A phenylalanine near the N-terminus of the target sat in the midst of this site, touched by side chains from both of the binder's main helices. The target was the flagellar hook-basal body complex protein FliE from Sphingomonadales, and the binder was a 69-residue minibinder. All structures and outcomes here came from computational prediction, and real binding may differ.

Target sequence: MSQPGHAEPGGFASTFQTQLQKINAINARAGALTVAYERGDETDIAKVMLARQESSIAFEATLQVRNKVLSAYKDIMSMPV

Starting binder: NYPSAGEERGLTSAVLSIVIKLDEIRKKGSKKTAAKITKVLSEFLKILKKAVKKNAKSSGGELADYLNQ

Backbone model:
């Protein structure tokens, strides 16, 4: 953290947070577009369906990563000294 | 126990919590442990970035043009 030049920029926590915030925004946008379409404020069904597909992809990717980070955590905690 | 759509905040929070724990272990661990954690977190981050890249393509058209350059 105090090492300039060669430390992981912003750390993994910060970098993951940025991407996960974008995933949350993807999901929120798909929900908002769905509601807007149901209310008649959005008329482009292709736009809504694409946003929902991307939300589904983002959700599945996040599930995959959750399982992977859990598995990695268990592996690390079981490593010899 | 995670809702299907619209409630992914619980899932992303869980991922971030584990990543924070791994990053703390990386800082305190041996060079071998730190290298392993760096490798696996980098791989997982690529998965998230790929999912985000697809949304950038669809969210504006201009962003899709940017990504197709």

Trial 1 combined K36Y and A51L in binder helix 2, and predicted binding stayed about the same. Tyr36 hydrogen-bonded to target Asp75, and Leu51 reached target Ile23, Ala58 and Ala61, where both old side chains had only grazed the surface. The loss of binder Glu8's hydrogen bond to target Asn27 may have offset these gains. Swaps that brought no improvement, here and later, were not kept.

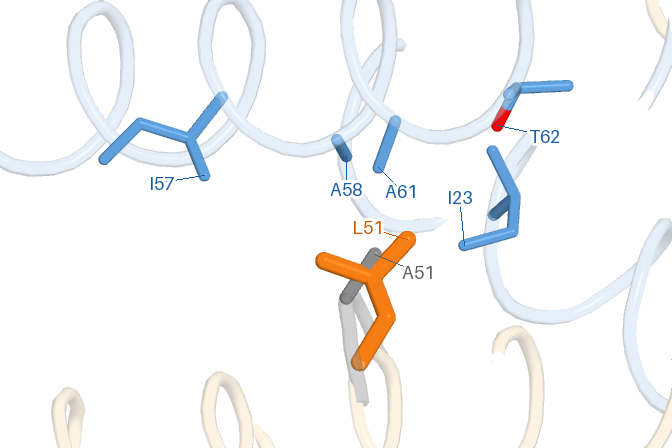
A51L beside target Ile23, Ala58 and Ala61, with the old side chain gray, the new one orange and target residues blue. In every panel, a dashed line is a polar contact in that particular model; the description keeps to bonds found in a majority of the models.

Trial 2, V15M with L41M, was predicted to bind about as well as the start. In helix 1, Met15 added target Phe16 and Val65 to the valine's contacts, while in helix 2, Met41 kept target Phe12 but gave up Phe16. The flexible methionines seemed only to redistribute the packing.

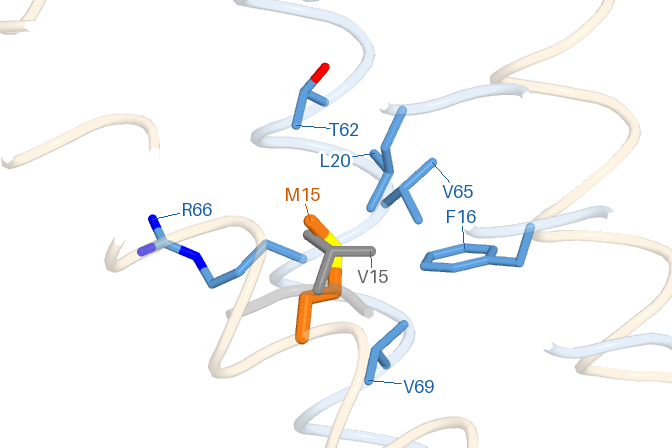
V15M among target Phe16, Leu20, Val65 and Arg66.

In trial 3, L11I and L41E made little difference to expected binding. Ile11, in helix 1, met the same target residues as the leucine, including Phe59 and Leu63. Glu41 stayed against target Phe12 and Phe16, and the contacts did not explain why a charge was tolerated beside those rings.

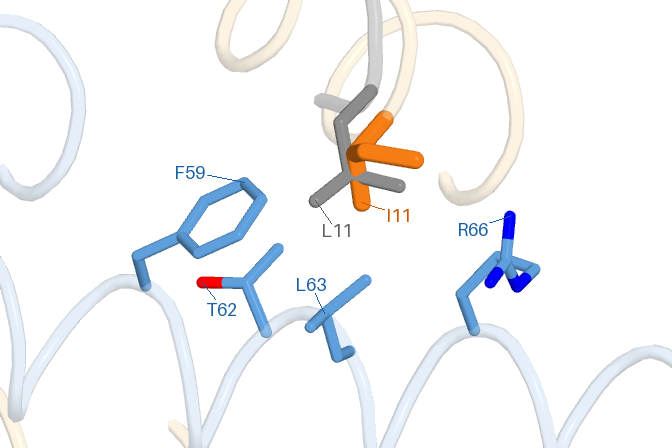
L11I against target Phe59, Thr62, Leu63 and Arg66.

Trial 4 put D23F and K27F into helix 1 and was predicted to bind far worse. Phe23 touched target Ala13 as well as Phe12, the aspartate's partner, while position 27 still had no lasting contact. Binder Val19, Arg26 and Thr38 all lost target Phe12, suggesting that the added bulk disturbed the packing around that ring, though neither swap was tested alone.

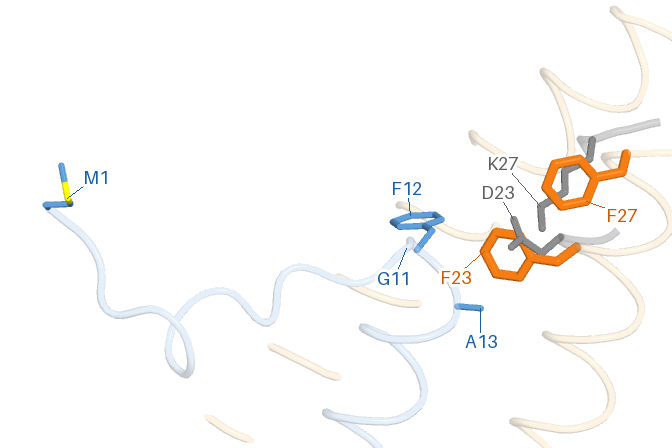
D23F and K27F, shown with target Gly11, Phe12 and Ala13.

With L48Y alone, trial 5 was expected to be a much weaker binder. Leu48, in helix 2, had nestled among target Phe16, Gln19, Leu20 and Val65. Tyrosine lost Gln19 and reached Ile23 and Thr62, but its large, hydroxyl-tipped ring probably fitted this mostly nonpolar pocket poorly.

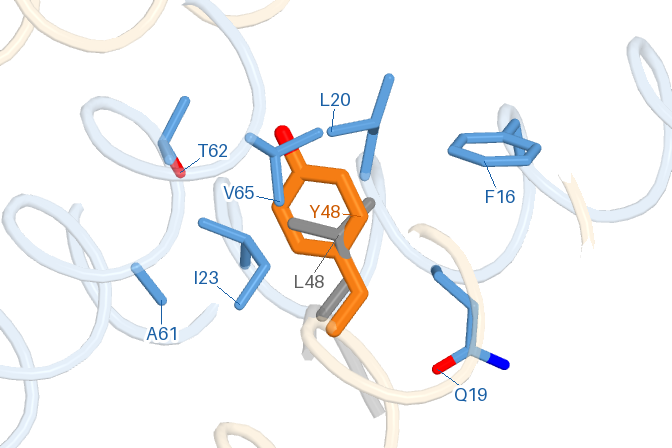
L48Y among target Phe16, Leu20, Ile23, Thr62 and Val65.

Trial 6 tried L48E at the same position and was predicted to bind worse than the start. Glutamate hydrogen-bonded to target Thr62 and kept Val65, but let go of Phe16, Gln19 and Leu20. The bond probably could not repay the lost packing and the burial of a charge. Both replacements pointed to a pocket suited to leucine's shape and oiliness.

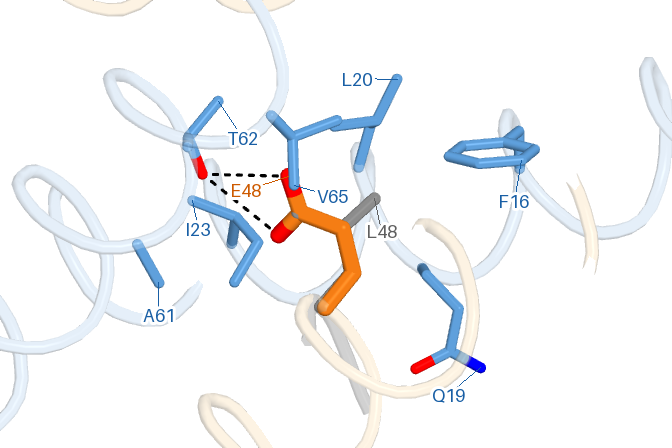
L48E with target Phe16, Gln19, Leu20, Thr62 and Val65.

D23M and R26Y, in trial 7, were expected to give a weaker binder. Met23 kept target Phe12 and added Pro9, whereas Tyr26 gave up the arginine's contact with Phe12 and merely brushed target Ala7. Binder Val19 also lost Phe12, as in trial 4, but the cost could not be assigned to either swap.

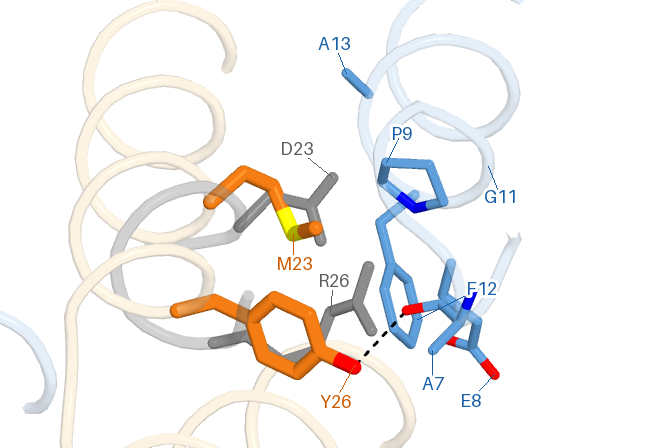
D23M and R26Y near target Ala7, Pro9 and Phe12.

Trial 8 paired E8H with L22Y in helix 1, and predicted binding held roughly level. His8 lay against target Leu20 instead of Asn27 and Phe59, and Tyr22 lost the leucine's contact with target Tyr73. The binder also shifted, carrying its Leu11 to target Phe16 and Val69, so the result said little about either swap in the original arrangement.

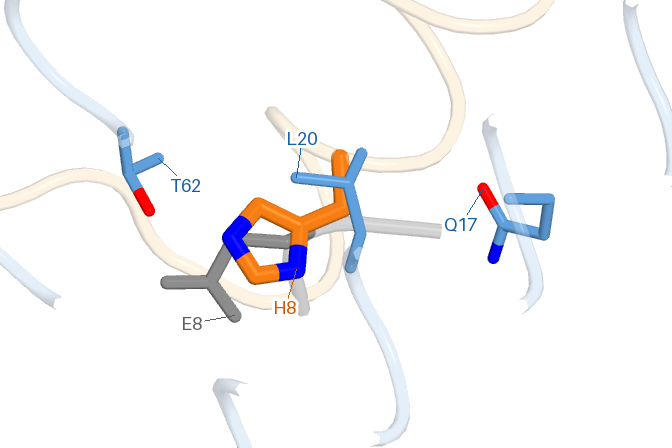
E8H near target Gln17, Leu20 and Thr62, with the old binder overlaid on the new pose.

Trial 9, L22P, was predicted to bind far worse. Leu22 had rested on target Tyr73, and with proline the binder could no longer be placed reliably. Proline lacks the backbone hydrogen that a helix needs for bonding, so it probably disrupted helix 1.

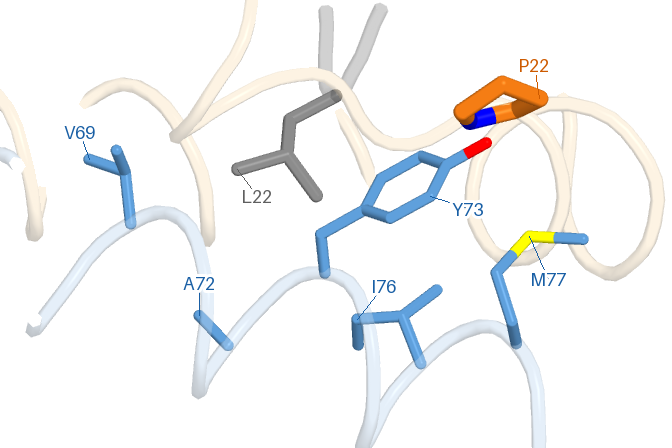
L22P overlaid on the earlier design's pose, near target Val69, Tyr73 and Ile76.

In trial 10, T33I and K36G left expected binding essentially unchanged. The old helix 2 side chains had only skimmed the target around Asp75, Ile76 and Met79, and the new ones made no consistent contact. Together with trial 1, this suggested that position 36 was peripheral.

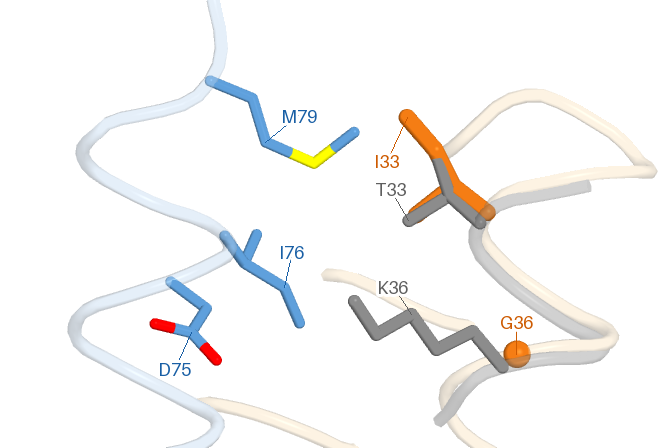
K36G and T33I, shown with target Asp75, Ile76 and Met79.

Trial 11 brought F44S and V52I into helix 2 and was predicted to bind better, becoming the best design so far. Phe44 had touched target Phe16, Lys68, Val69 and Ala72, whereas the small serine met Phe16 and Val65. Ile52 added target Gln19 to the valine's Lys22 and Ile23. Binder Thr12 also gained target Ile23, and binder Leu22 gained target Val69. Removing the ring may have let the helices settle more comfortably, although this trial did not separate the swaps. Both were carried forward.

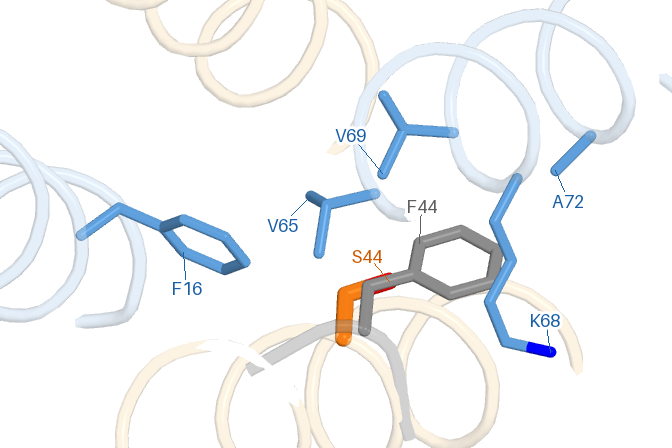
F44S among target Phe16, Val65, Lys68, Val69 and Ala72.

Trial 12, Y2Q, was expected to bind about as well as the best design so far. The tyrosine, in the binder's N-terminal loop, had leaned on target Arg52, and glutamine found no regular partner. That contact apparently contributed little.

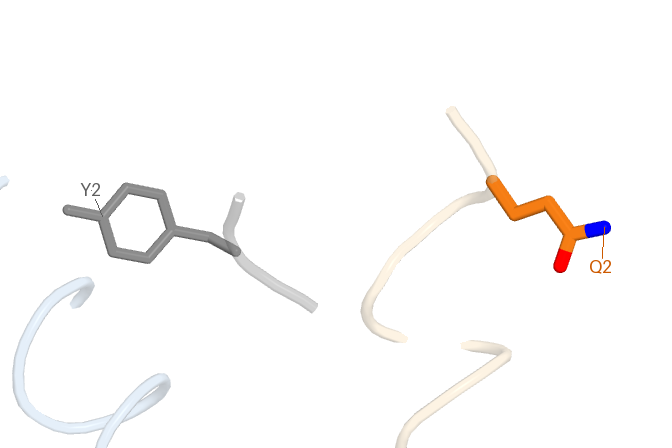
Y2Q with the old binder overlaid on the new pose and no target residue near enough to draw.

N1Q and I52V, in trial 13, produced no clear change in predicted binding. Neither residue at position 1 held on to the target, and restoring Val52 dropped target Gln19 while keeping Lys22 and Ile23. This pointed to F44S as the likelier source of the gain in trial 11.

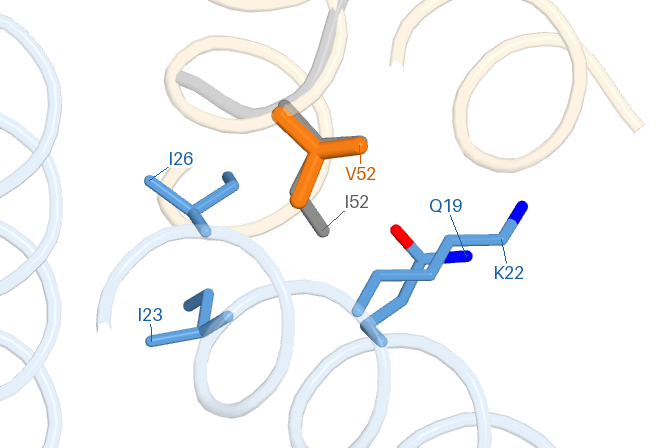
I52V beside target Gln19, Lys22, Ile23 and Ile26.

Trial 14 made the swap S59N, with much the same expected binding. In the loop after helix 2, serine had hovered near target Arg29 and Glu54, and asparagine formed a hydrogen bond to Arg29. Such a bond may gain little where water can compete for it.

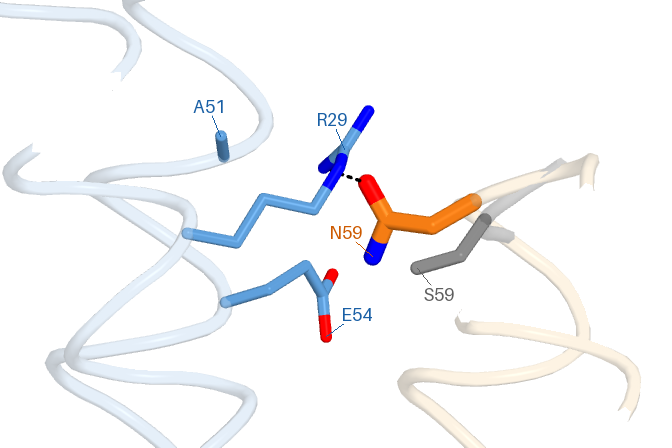
S59N near target Arg29, Ala51 and Glu54.

In trial 15, P3F with R26H was predicted to bind neither better nor worse. Phe3, in the N-terminal loop, lay on target Phe59 just as the proline had. His26 lost the arginine's contact with target Phe12, which suggested that this contact was dispensable, unless other changes compensated.

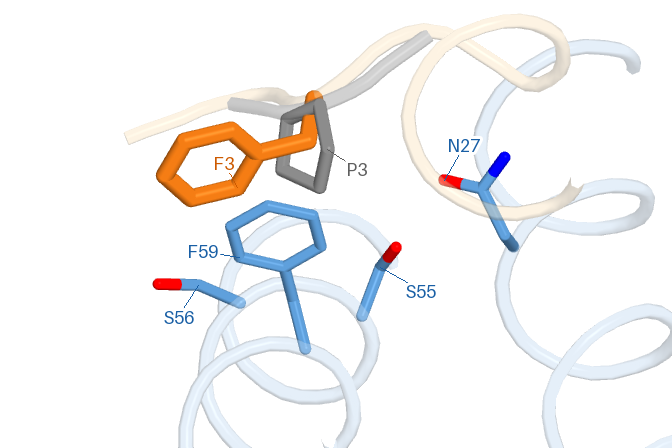
P3F near target Asn27, Ser56 and Phe59.

Trial 16, N55I, was expected to be a stronger binder and became the best design so far. Asn55, toward the end of helix 2, had touched target Ile26 and Glu54. Isoleucine kept both and added Ile57 and Ala58, probably suiting this largely nonpolar patch better than an amide did. Binder Leu48 also gained target Ile23, and the backbone of binder Ser59 hydrogen-bonded to target Glu54.

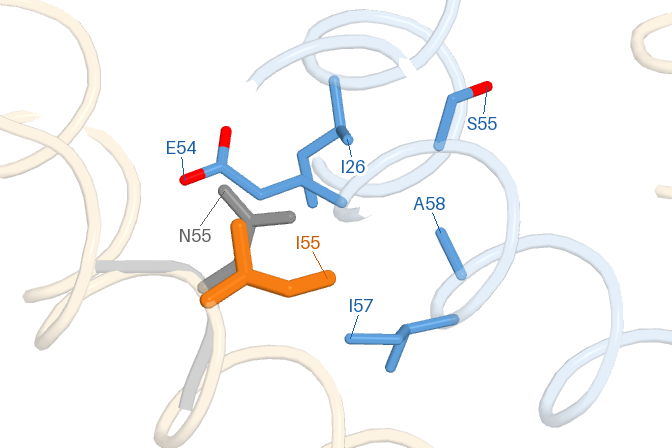
N55I among target Ile26, Glu54, Ile57 and Ala58.

Trial 17 tested I52V alone, and predicted binding was about the same. Valine again kept target Lys22 and Ile23 and lost Gln19, while binder Leu48 lost target Ile23. Either branched side chain appeared adequate, which strengthened the inference that F44S had driven the gain in trial 11.

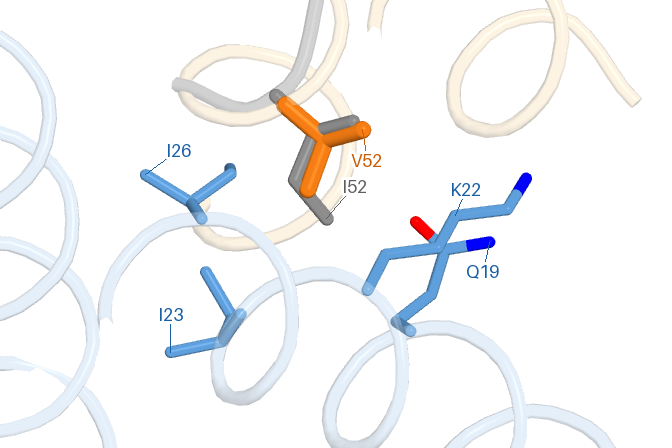
I52V with target Gln19, Lys22, Ile23 and Ile26.

The best design overall came from trial 16. It carried F44S, V52I and N55I, and was predicted to bind far better than the start.

Final binder: NYPSAGEERGLTSAVLSIVIKLDEIRKKGSKKTAAKITKVLSESLKILKKAIKKIAKSSGGELADYLNQ

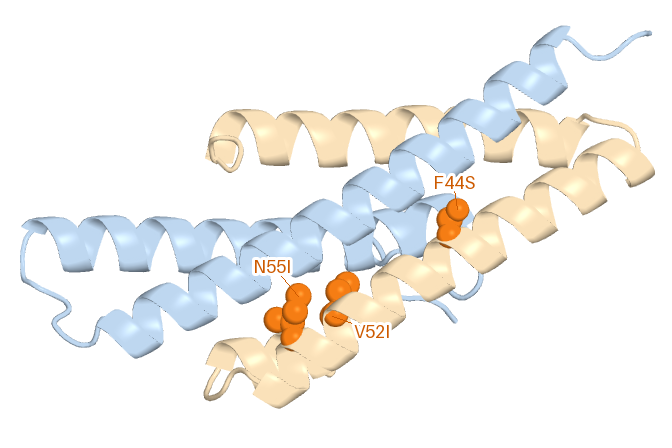
The whole final complex, with the target pale blue, the binder pale orange and the side chains changed by F44S, V52I and N55I as orange spheres.

The predictions favored a binder that laid a mostly aliphatic face along the target's helices. On helix 1, Leu11 covered target Phe59 and Leu63, Val15 and Leu16 met target Leu20, and Ile18, Leu22 and Ile25 followed the target from Val69 to Ile76. On helix 2, Leu41 and Leu45 covered target Phe12 and Phe16. Modelled polar links joined binder Glu8, Thr12, Glu43 and Ser58 to target Asn27, Asn24, Lys68 and Glu54, respectively, though none was tested in isolation.

The clearest preferences were for leucine at binder position 48, isoleucine at 55 and probably a small residue such as serine at 44, with either valine or isoleucine at 52. The predictions argued against tyrosine or glutamate at 48, proline at 22 and, less certainly, large hydrophobic residues at 23, beside target Phe12. Extra hydrogen bonds at the edges brought no evident benefit, and predicted binding seemed to depend more on matching side-chain size and polarity to the target's nonpolar core.